Interviewer: The binder covers a face of strands and flanking loops on single-stranded DNA-binding protein from Promicromonospora.

The target sequence: MKDVVVTVSGFAGSNPALHVTPDKDKEWTSFRVASTRRYVNDDGEWTDGRTLWFTVKAWRAAAQNVVRSVRKGDPVVVTGRLEVDEWTGPDGQERVSLVIAASAVGIDATRGRVEFSRLVHHGRPADDPFAVVPPDEGGEARPDAPLPDGGLDGVPDLDGTGRRELVTA

The starting minibinder, 71 residues long: HKSKEDYAEIVRRLGAKYGIDPAQVEKAVESAADLDGEPAYEMYYEFAKDLIKDAGKLTPDVLAEINRAFQ

Computed backbone of the complex, before any changes:
């Protein structure tokens, strides 16, 4: 069995909210991303194509970071496994929901200035400098609360390479 | 056409039936509140599935029930 991996660039269409499963060791978030393809028409003019909507999901520490970092209207790039959910809509038509189980969610720096904040140890019990630090506004994030400034992430890469022109999907 | 309130009520009803924490149901409903049209409807559908799945209660029969509720 093979996974379908996609990369989508677009805009966040909703604010992510943090959800917690009953056993507390599994946090998740879900938000919508709109991706509109552009192309050159027969008259040589740039034209908008159809907008595709995706549901983007993230889990555990990634969910906390996404909720702290992404707001409705933000330009985003998402990579992950595509899942297709089939169902019958209210008009009796077969419908397909496009869902991305995200391995990466980024703010698209080709479309605006982006500030990155590294995860910081604040003298809490966690000894790992990459541990997620709770928001300043309280010990636990409320999923519907505004994101605090300075979202926190680990330090993964050994390559400082700048990045690509926007890939249109 | 169903309104966003109709979709939210479907999520609430399914959440109650399967014992999902009402606070989690309301967070999901609130997340979709700023969407309109098909994107909102799809997000309510996905929330119903995800909440029940995360509670460990999503079976093929339950999925069929969710699908019928959103028809």
């Amino acid at each position: 069995m093979k996974d379908v991996v996609v990369t989508v660039s677009g805009f966040a269409g909703s604010n992510p909210a943090l959800h917690v499963t009953p056993d507390k060791d599994k946090e998740w978030t879900s938000f919508r991303v709109a991706s509109t393809r552009r192309y050159v028409n027969d008259d040589g003019e740039w034209t908008d194509g159809r907008t595709l909507w995706f549901t983007v999901k993230a889990w555990r520490a990634a969910a906390q970071n996404v909720v702290r970092s992404v707001r409705k209207g933000d330009p985003v790039v998402v990579t992950g496994r595509l899942e297709v959910d089939e169902w019958t809509g209210p008009d009796g038509q077969e419908r397909v929901s496009l869902v991305i189980a995200a391995s990466a969610v980024g703010i698209d720096a080709t479309r605006g200035r982006v500030e990155f904040s590294r995860l910081v140890h604040h003298g809490r019990p966690a000894d790992d400098p990459f541990a997620v630090v709770p928001p300043d506004e309280g010990g636990e994030a409320r999923p519907d609360a505004p994101l605090p400034d300075g979202g926190l992430d680990g330090v993964p890469d050994l390559d400082g390479t700048g990045r690509r022109e926007l890939v249109t999907a | 056409h169903k309104s966003k309130e109709d979709y939210a009520e479907i999520v609430r009803r399914l959440g109650a039936k399967y014992g999902i924490d009402p606070a989690q149901v309301e967070k999901a409903v609130e997340s979709a509140a700023d969407l309109d049209g098909e994107p909102a409807y799809e997000m309510y559908y996905e929330f119903a599935k995800d909440l029940i799945k995360d509670a460990g209660k999503l079976t093929p029969d339950v999925l069929a029930e969710i699908n019928r509720a959103f028809q």

What does that surface offer?

Designer: The target presents aromatic rings at Trp28, Trp53 and Trp87, among positive charges at Arg32, Lys57 and Arg95. The binder's third helix supplies most of the contacts. Every structure here is computed, and every binding outcome is a prediction from a modelled interface, not a measurement.

Interviewer: Binder Glu38 forms a salt bridge with target Arg95, while Glu42 pairs with target Arg32 and touches Trp87. Is E38I/E42Q positive, negative or null for affinity?

Designer: Strongly negative, by prediction. No reliable bound arrangement emerges. Removing both acids probably costs the pairing with the arginines, though their shares cannot be separated.

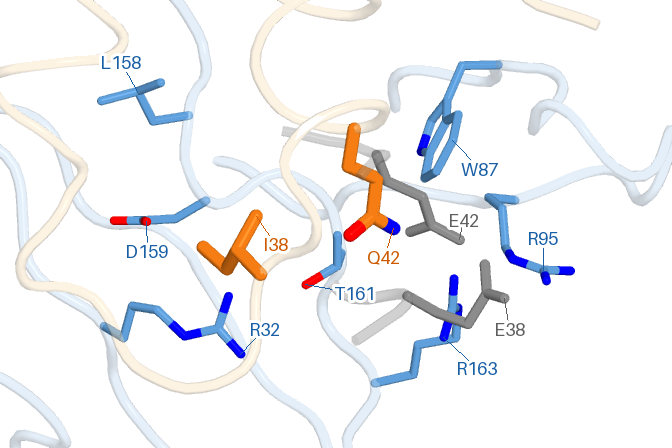
E38I/E42Q near target Arg32, Trp87 and Arg95, with old side chains gray, new ones orange and target residues blue. In every panel, a dashed line is a polar contact in that particular model; the discussion ignores those that don't recur across predictions.

Interviewer: Binder Glu46 pairs with target Lys57 and hydrogen-bonds to Ser97, close to the like-charged Asp85. Binder Phe47 rests against target His19, Trp28 and Ser30. Can E46F/F47Y out-bind the incumbent, our best design so far?

Designer: No, it is predicted to fall far short. Its placement is uncertain. Losing the glutamate's polar contacts may matter, but neither substitution is tested alone.

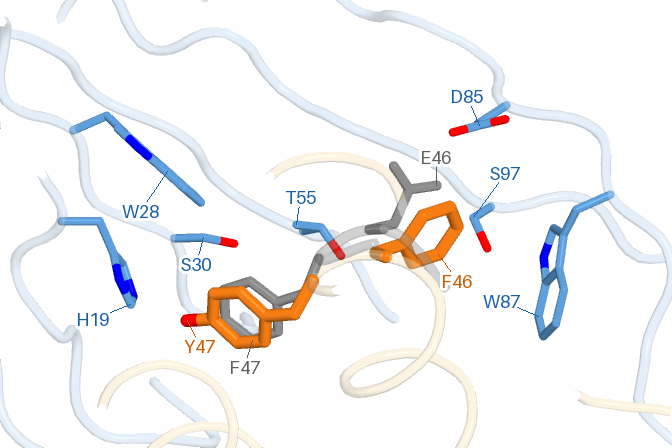
E46F/F47Y near target His19, Trp28, Asp85 and Ser97.

Interviewer: S31L/E46H changes that same glutamate and binder Ser31, which grazes target Ser14, Asn15 and Ala17. Does it gain or lose affinity?

Designer: It loses a great deal of predicted affinity and finds no dependable fit. Histidine lacks the negative charge and leucine adds bulk, so either could be responsible.

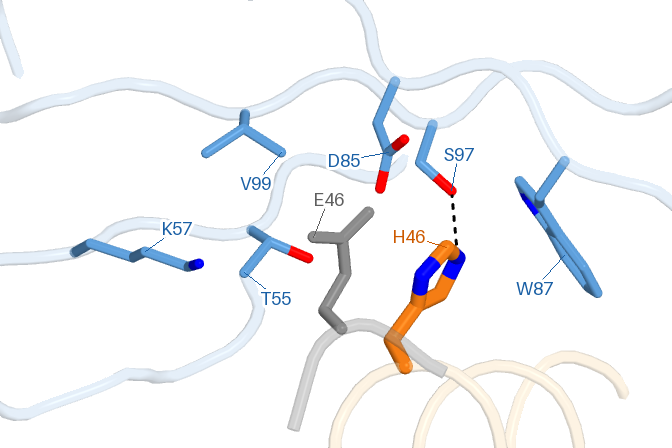
E46H near target Lys57, Asp85 and Ser97.

Interviewer: Binder Ala55, on the third helix, has no lasting target contact. Where does A55S stand against the incumbent?

Designer: Behind it in predicted binding. Binder Phe47 loses its contact with target His19. Serine favors helices less than alanine does, so the effect may be indirect.

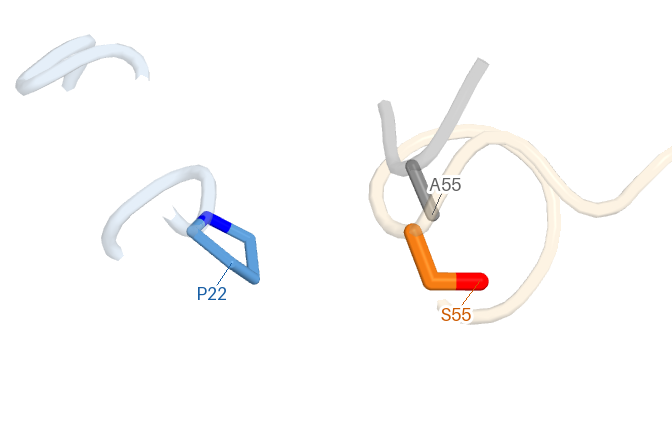
A55S with target Pro22.

Interviewer: Binder Asp50 lies against target Trp28 and forms a salt bridge with Lys57. How do you rate D50E?

Designer: Strongly negative, most likely. The charge is preserved, yet the modelled complex is unreliable. The extra methylene may put the acid out of register with the lysine.

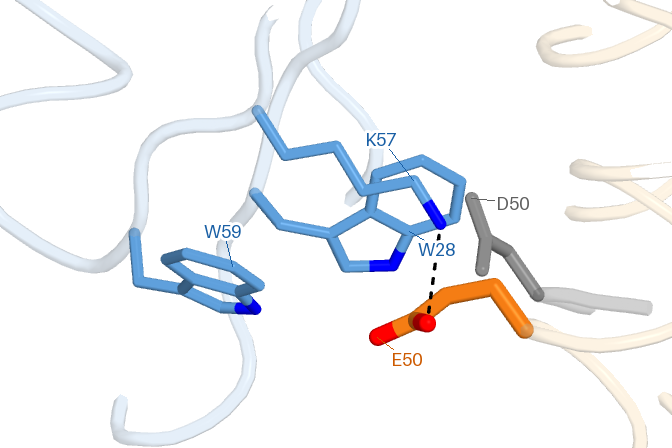
D50E near target Trp28, Lys57 and Trp59.

Interviewer: Binder Tyr45 leans on target Trp87. Can Y45L out-bind the incumbent?

Designer: No, it is expected to fall far short, with no clear docking position. Leucine probably cannot replace a broad aromatic face against the tryptophan.

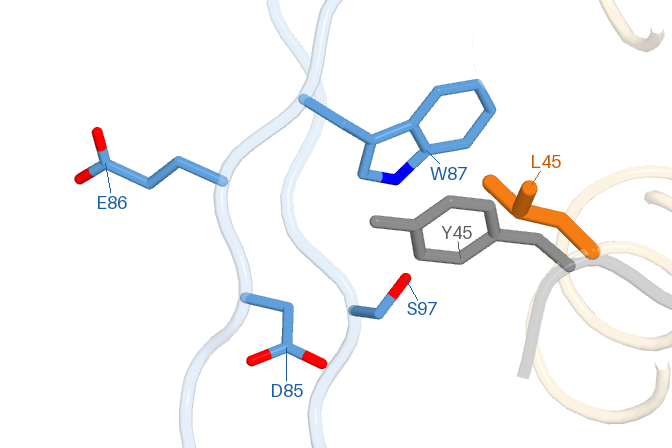
Y45L near target Asp85, Trp87 and Ser97.

Interviewer: E38Q neutralizes the binder's partner for target Arg95. Does it gain or lose affinity?

Designer: It loses predicted affinity, and its contacts become uncertain. Glutamine is nearly the same size as glutamate, which suggests that the charge itself matters.

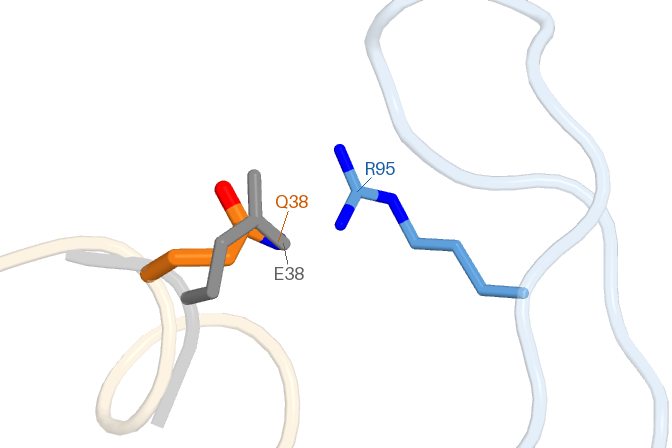
E38Q with target Arg95.

Interviewer: Binder Pro39 touches target Trp53, and its backbone hydrogen-bonds to Arg32. P39N/D50M replaces it along with the aspartate facing target Trp28 and Lys57. Where does this design stand?

Designer: Far behind in the predictions, without a trustworthy complex. It gives up both a rigid ring and a salt bridge, and either loss could contribute.

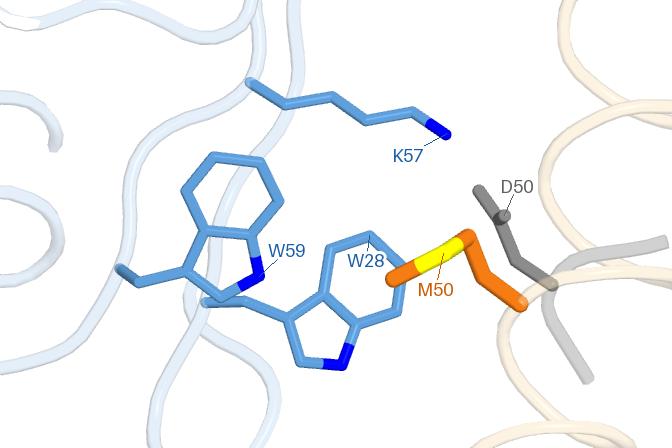
D50M near target Trp28, Lys57 and Trp59.

Interviewer: Rate S31L alone, where the binder's second helix brushes the target loop around Asn15.

Designer: Strongly negative, by prediction. The binder has no settled placement, perhaps because leucine crowds the loop. This could account for the S31L/E46H result, although it does not clear the histidine.

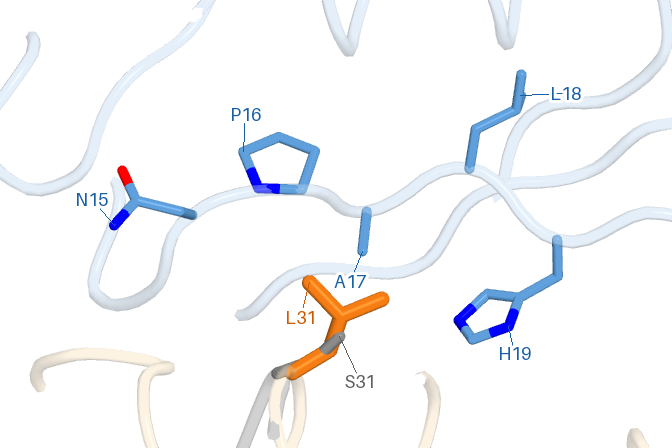
S31L laid onto the earlier design's pose, near target Asn15, Ala17 and Leu18.

Interviewer: P39D replaces the binder proline beside target Trp53 and Arg32. Can it out-bind the incumbent?

Designer: No, it is predicted to fall short, and its position on the target is unclear. An acid near the arginine apparently cannot make up for proline's packing or its rigidity early in the helix.

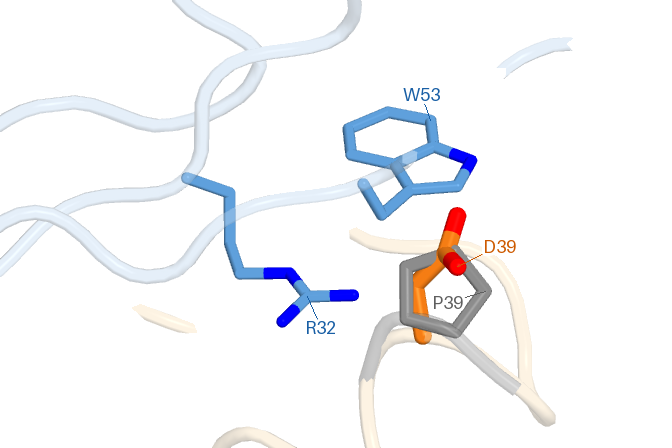
P39D near target Arg32 and Trp53.

Interviewer: Binder Phe47 touches target His19, Trp28 and Ser30. Binder Asp54 touches target Thr21, hydrogen-bonds to Trp28 and pairs with Lys26. Does F47Y/D54L gain or lose affinity?

Designer: It gains a great deal of predicted affinity and replaces the start as incumbent. Tyr47 keeps the ring contacts and adds a hydrogen bond to target His19, while Leu54 lies against target Trp28 and Trp59. Binder Ser31 and Asp34 also gain hydrogen bonds to the backbone of target Asn15. The hydroxyl and the nonpolar packing may both help, but neither is isolated. Since Tyr47 is tolerated here, E46F becomes the likelier cause of the E46F/F47Y loss.

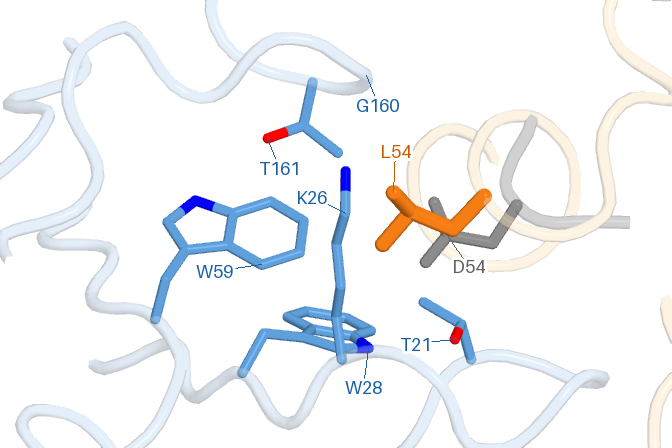
D54L near target Thr21, Lys26, Trp28 and Trp59.

Interviewer: Binder Gln24, on the second helix, hydrogen-bonds to target His19 and the backbone of Val20. Where does adding Q24E leave the design?

Designer: Ahead in predicted binding, so it is carried forward. The contacts are unchanged and do not explain the gain, though a carboxylate may accept those hydrogen bonds more strongly.

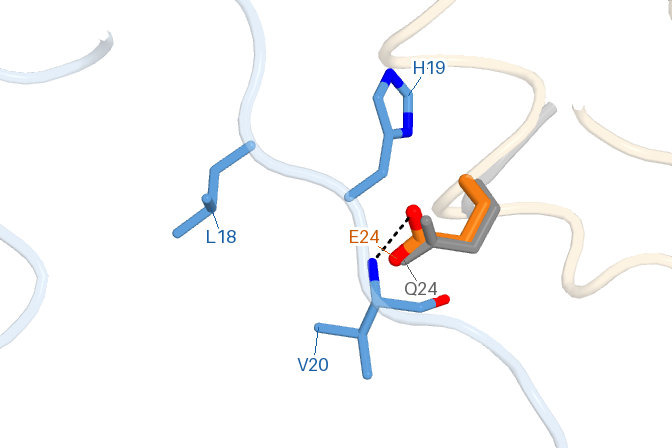
Q24E near target Leu18, His19 and Val20.

Interviewer: Binder Glu38 still pairs with target Arg95. How do you rate E38Y?

Designer: Negative, most likely. In the model, tyrosine touches and hydrogen-bonds to Arg95, while binder Tyr41 loses contact with that arginine. As with glutamine, a neutral partner seems a poor exchange for the salt bridge.

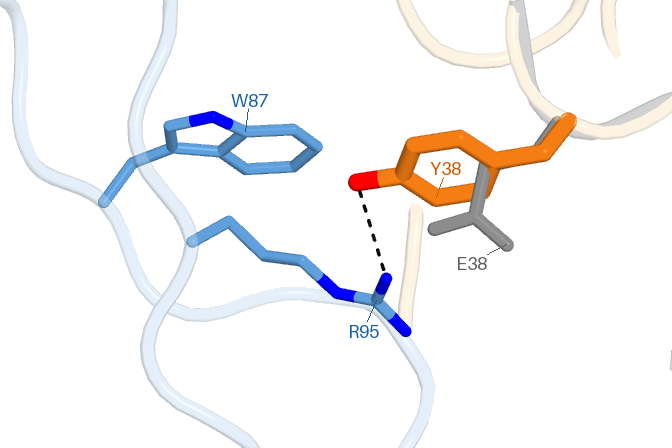
E38Y near target Trp87 and Arg95.

Interviewer: Binder Ser31 now bonds to the backbone of target Asn15, and binder Asp50 still meets target Trp28 and Lys57. Can S31A/D50M out-bind the incumbent?

Designer: No, it is computed to fall short. Ala31 only skims the loop, and binder Asp34 loses contacts with target Ser14, Asn15 and Lys72. Met50 lies against target Trp28, Lys57 and Trp59 but forms no salt bridge. The lost polar contacts probably outweigh the added packing, though the blame cannot be divided.

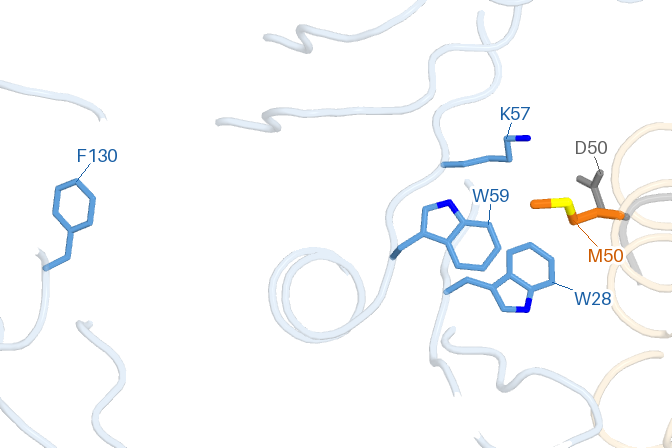
D50M near target Trp28, Lys57, Trp59 and Phe130.

Interviewer: Binder Glu24 bonds to target His19 and Val20, and binder Leu54 rests on target Trp28. Does E24D/L54V gain or lose affinity?

Designer: It loses predicted affinity. Asp24 keeps His19 but misses the Val20 backbone, and Val54 touches target Thr21 and Trp28. The acid's shorter reach or valine's poorer suitability for a helix could explain it.

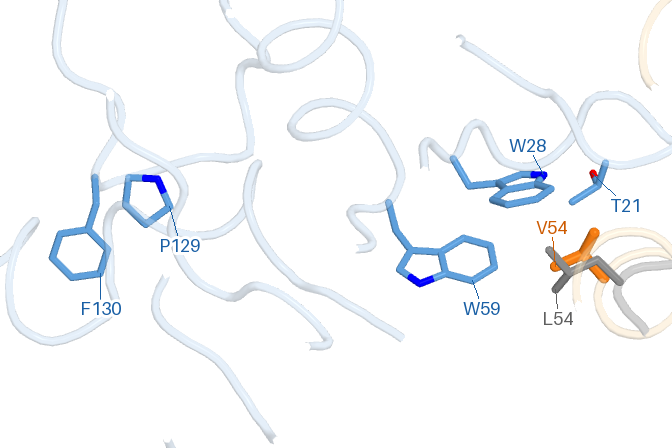
L54V near target Thr21, Trp28 and Trp59.

Interviewer: Binder Tyr41 sits against target Trp87, Pro90 and Arg95. Where does Y41M stand against the incumbent?

Designer: Ahead in predicted binding, and it is kept. Methionine touches the same residues, and binder Asn67, on the fourth helix, gains a hydrogen bond to the backbone of target Thr88. A slimmer, flexible side chain may let that region settle closer.

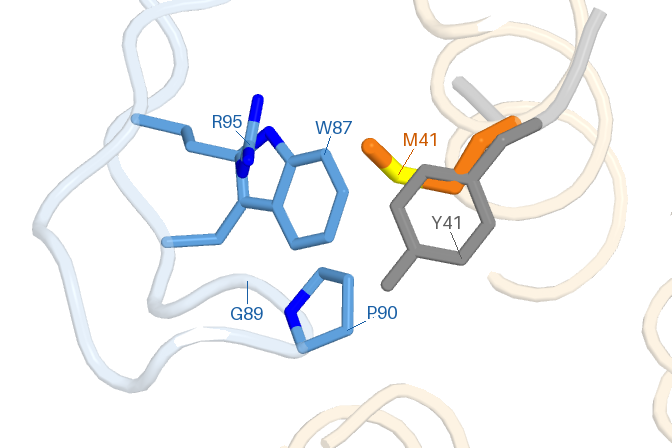
Y41M near target Trp87, Gly89, Pro90 and Arg95.

Interviewer: Which design ranks best overall?

Designer: The one carrying Q24E/Y41M/F47Y/D54L. It is predicted to bind far better than the start, with a confidently modelled interface.

Its sequence: HKSKEDYAEIVRRLGAKYGIDPAEVEKAVESAADLDGEPAMEMYYEYAKDLIKLAGKLTPDVLAEINRAFQ

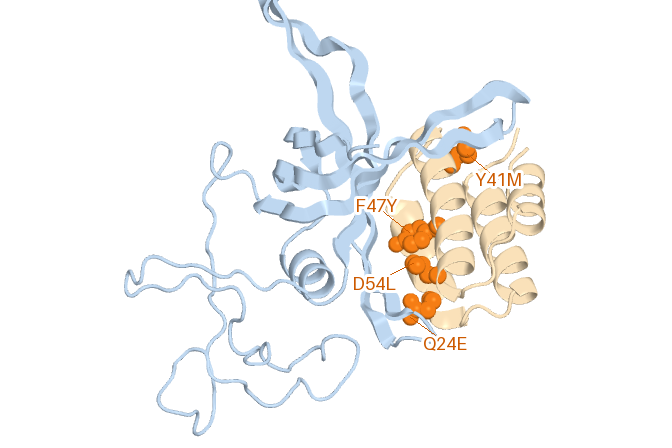
The final complex, with the target pale blue, the binder pale orange and the Q24E/Y41M/F47Y/D54L side chains as orange spheres.

Interviewer: What does this target want from a binder?

Designer: The predictions favor acids facing its positive charges: binder Glu38 at target Arg95, the short Asp50 at Lys57 and, less certainly, Glu42 at Arg32. The target's tryptophans suit nonpolar or aromatic partners: binder Pro39 at Trp53, Met41 and Tyr45 at Trp87, and Tyr47 with Leu54, supported only as a pair, at Trp28. On the binder's second helix, Glu24 has the reach for target His19 and Val20, while the small Ser31 fits beside the Asn15 loop.

They disfavor neutralizing binder position 38, lengthening 50, putting bulk at 31 and giving up the rings at 39 or 45. Even binder position 55, with no steady contact, does better as alanine than as serine.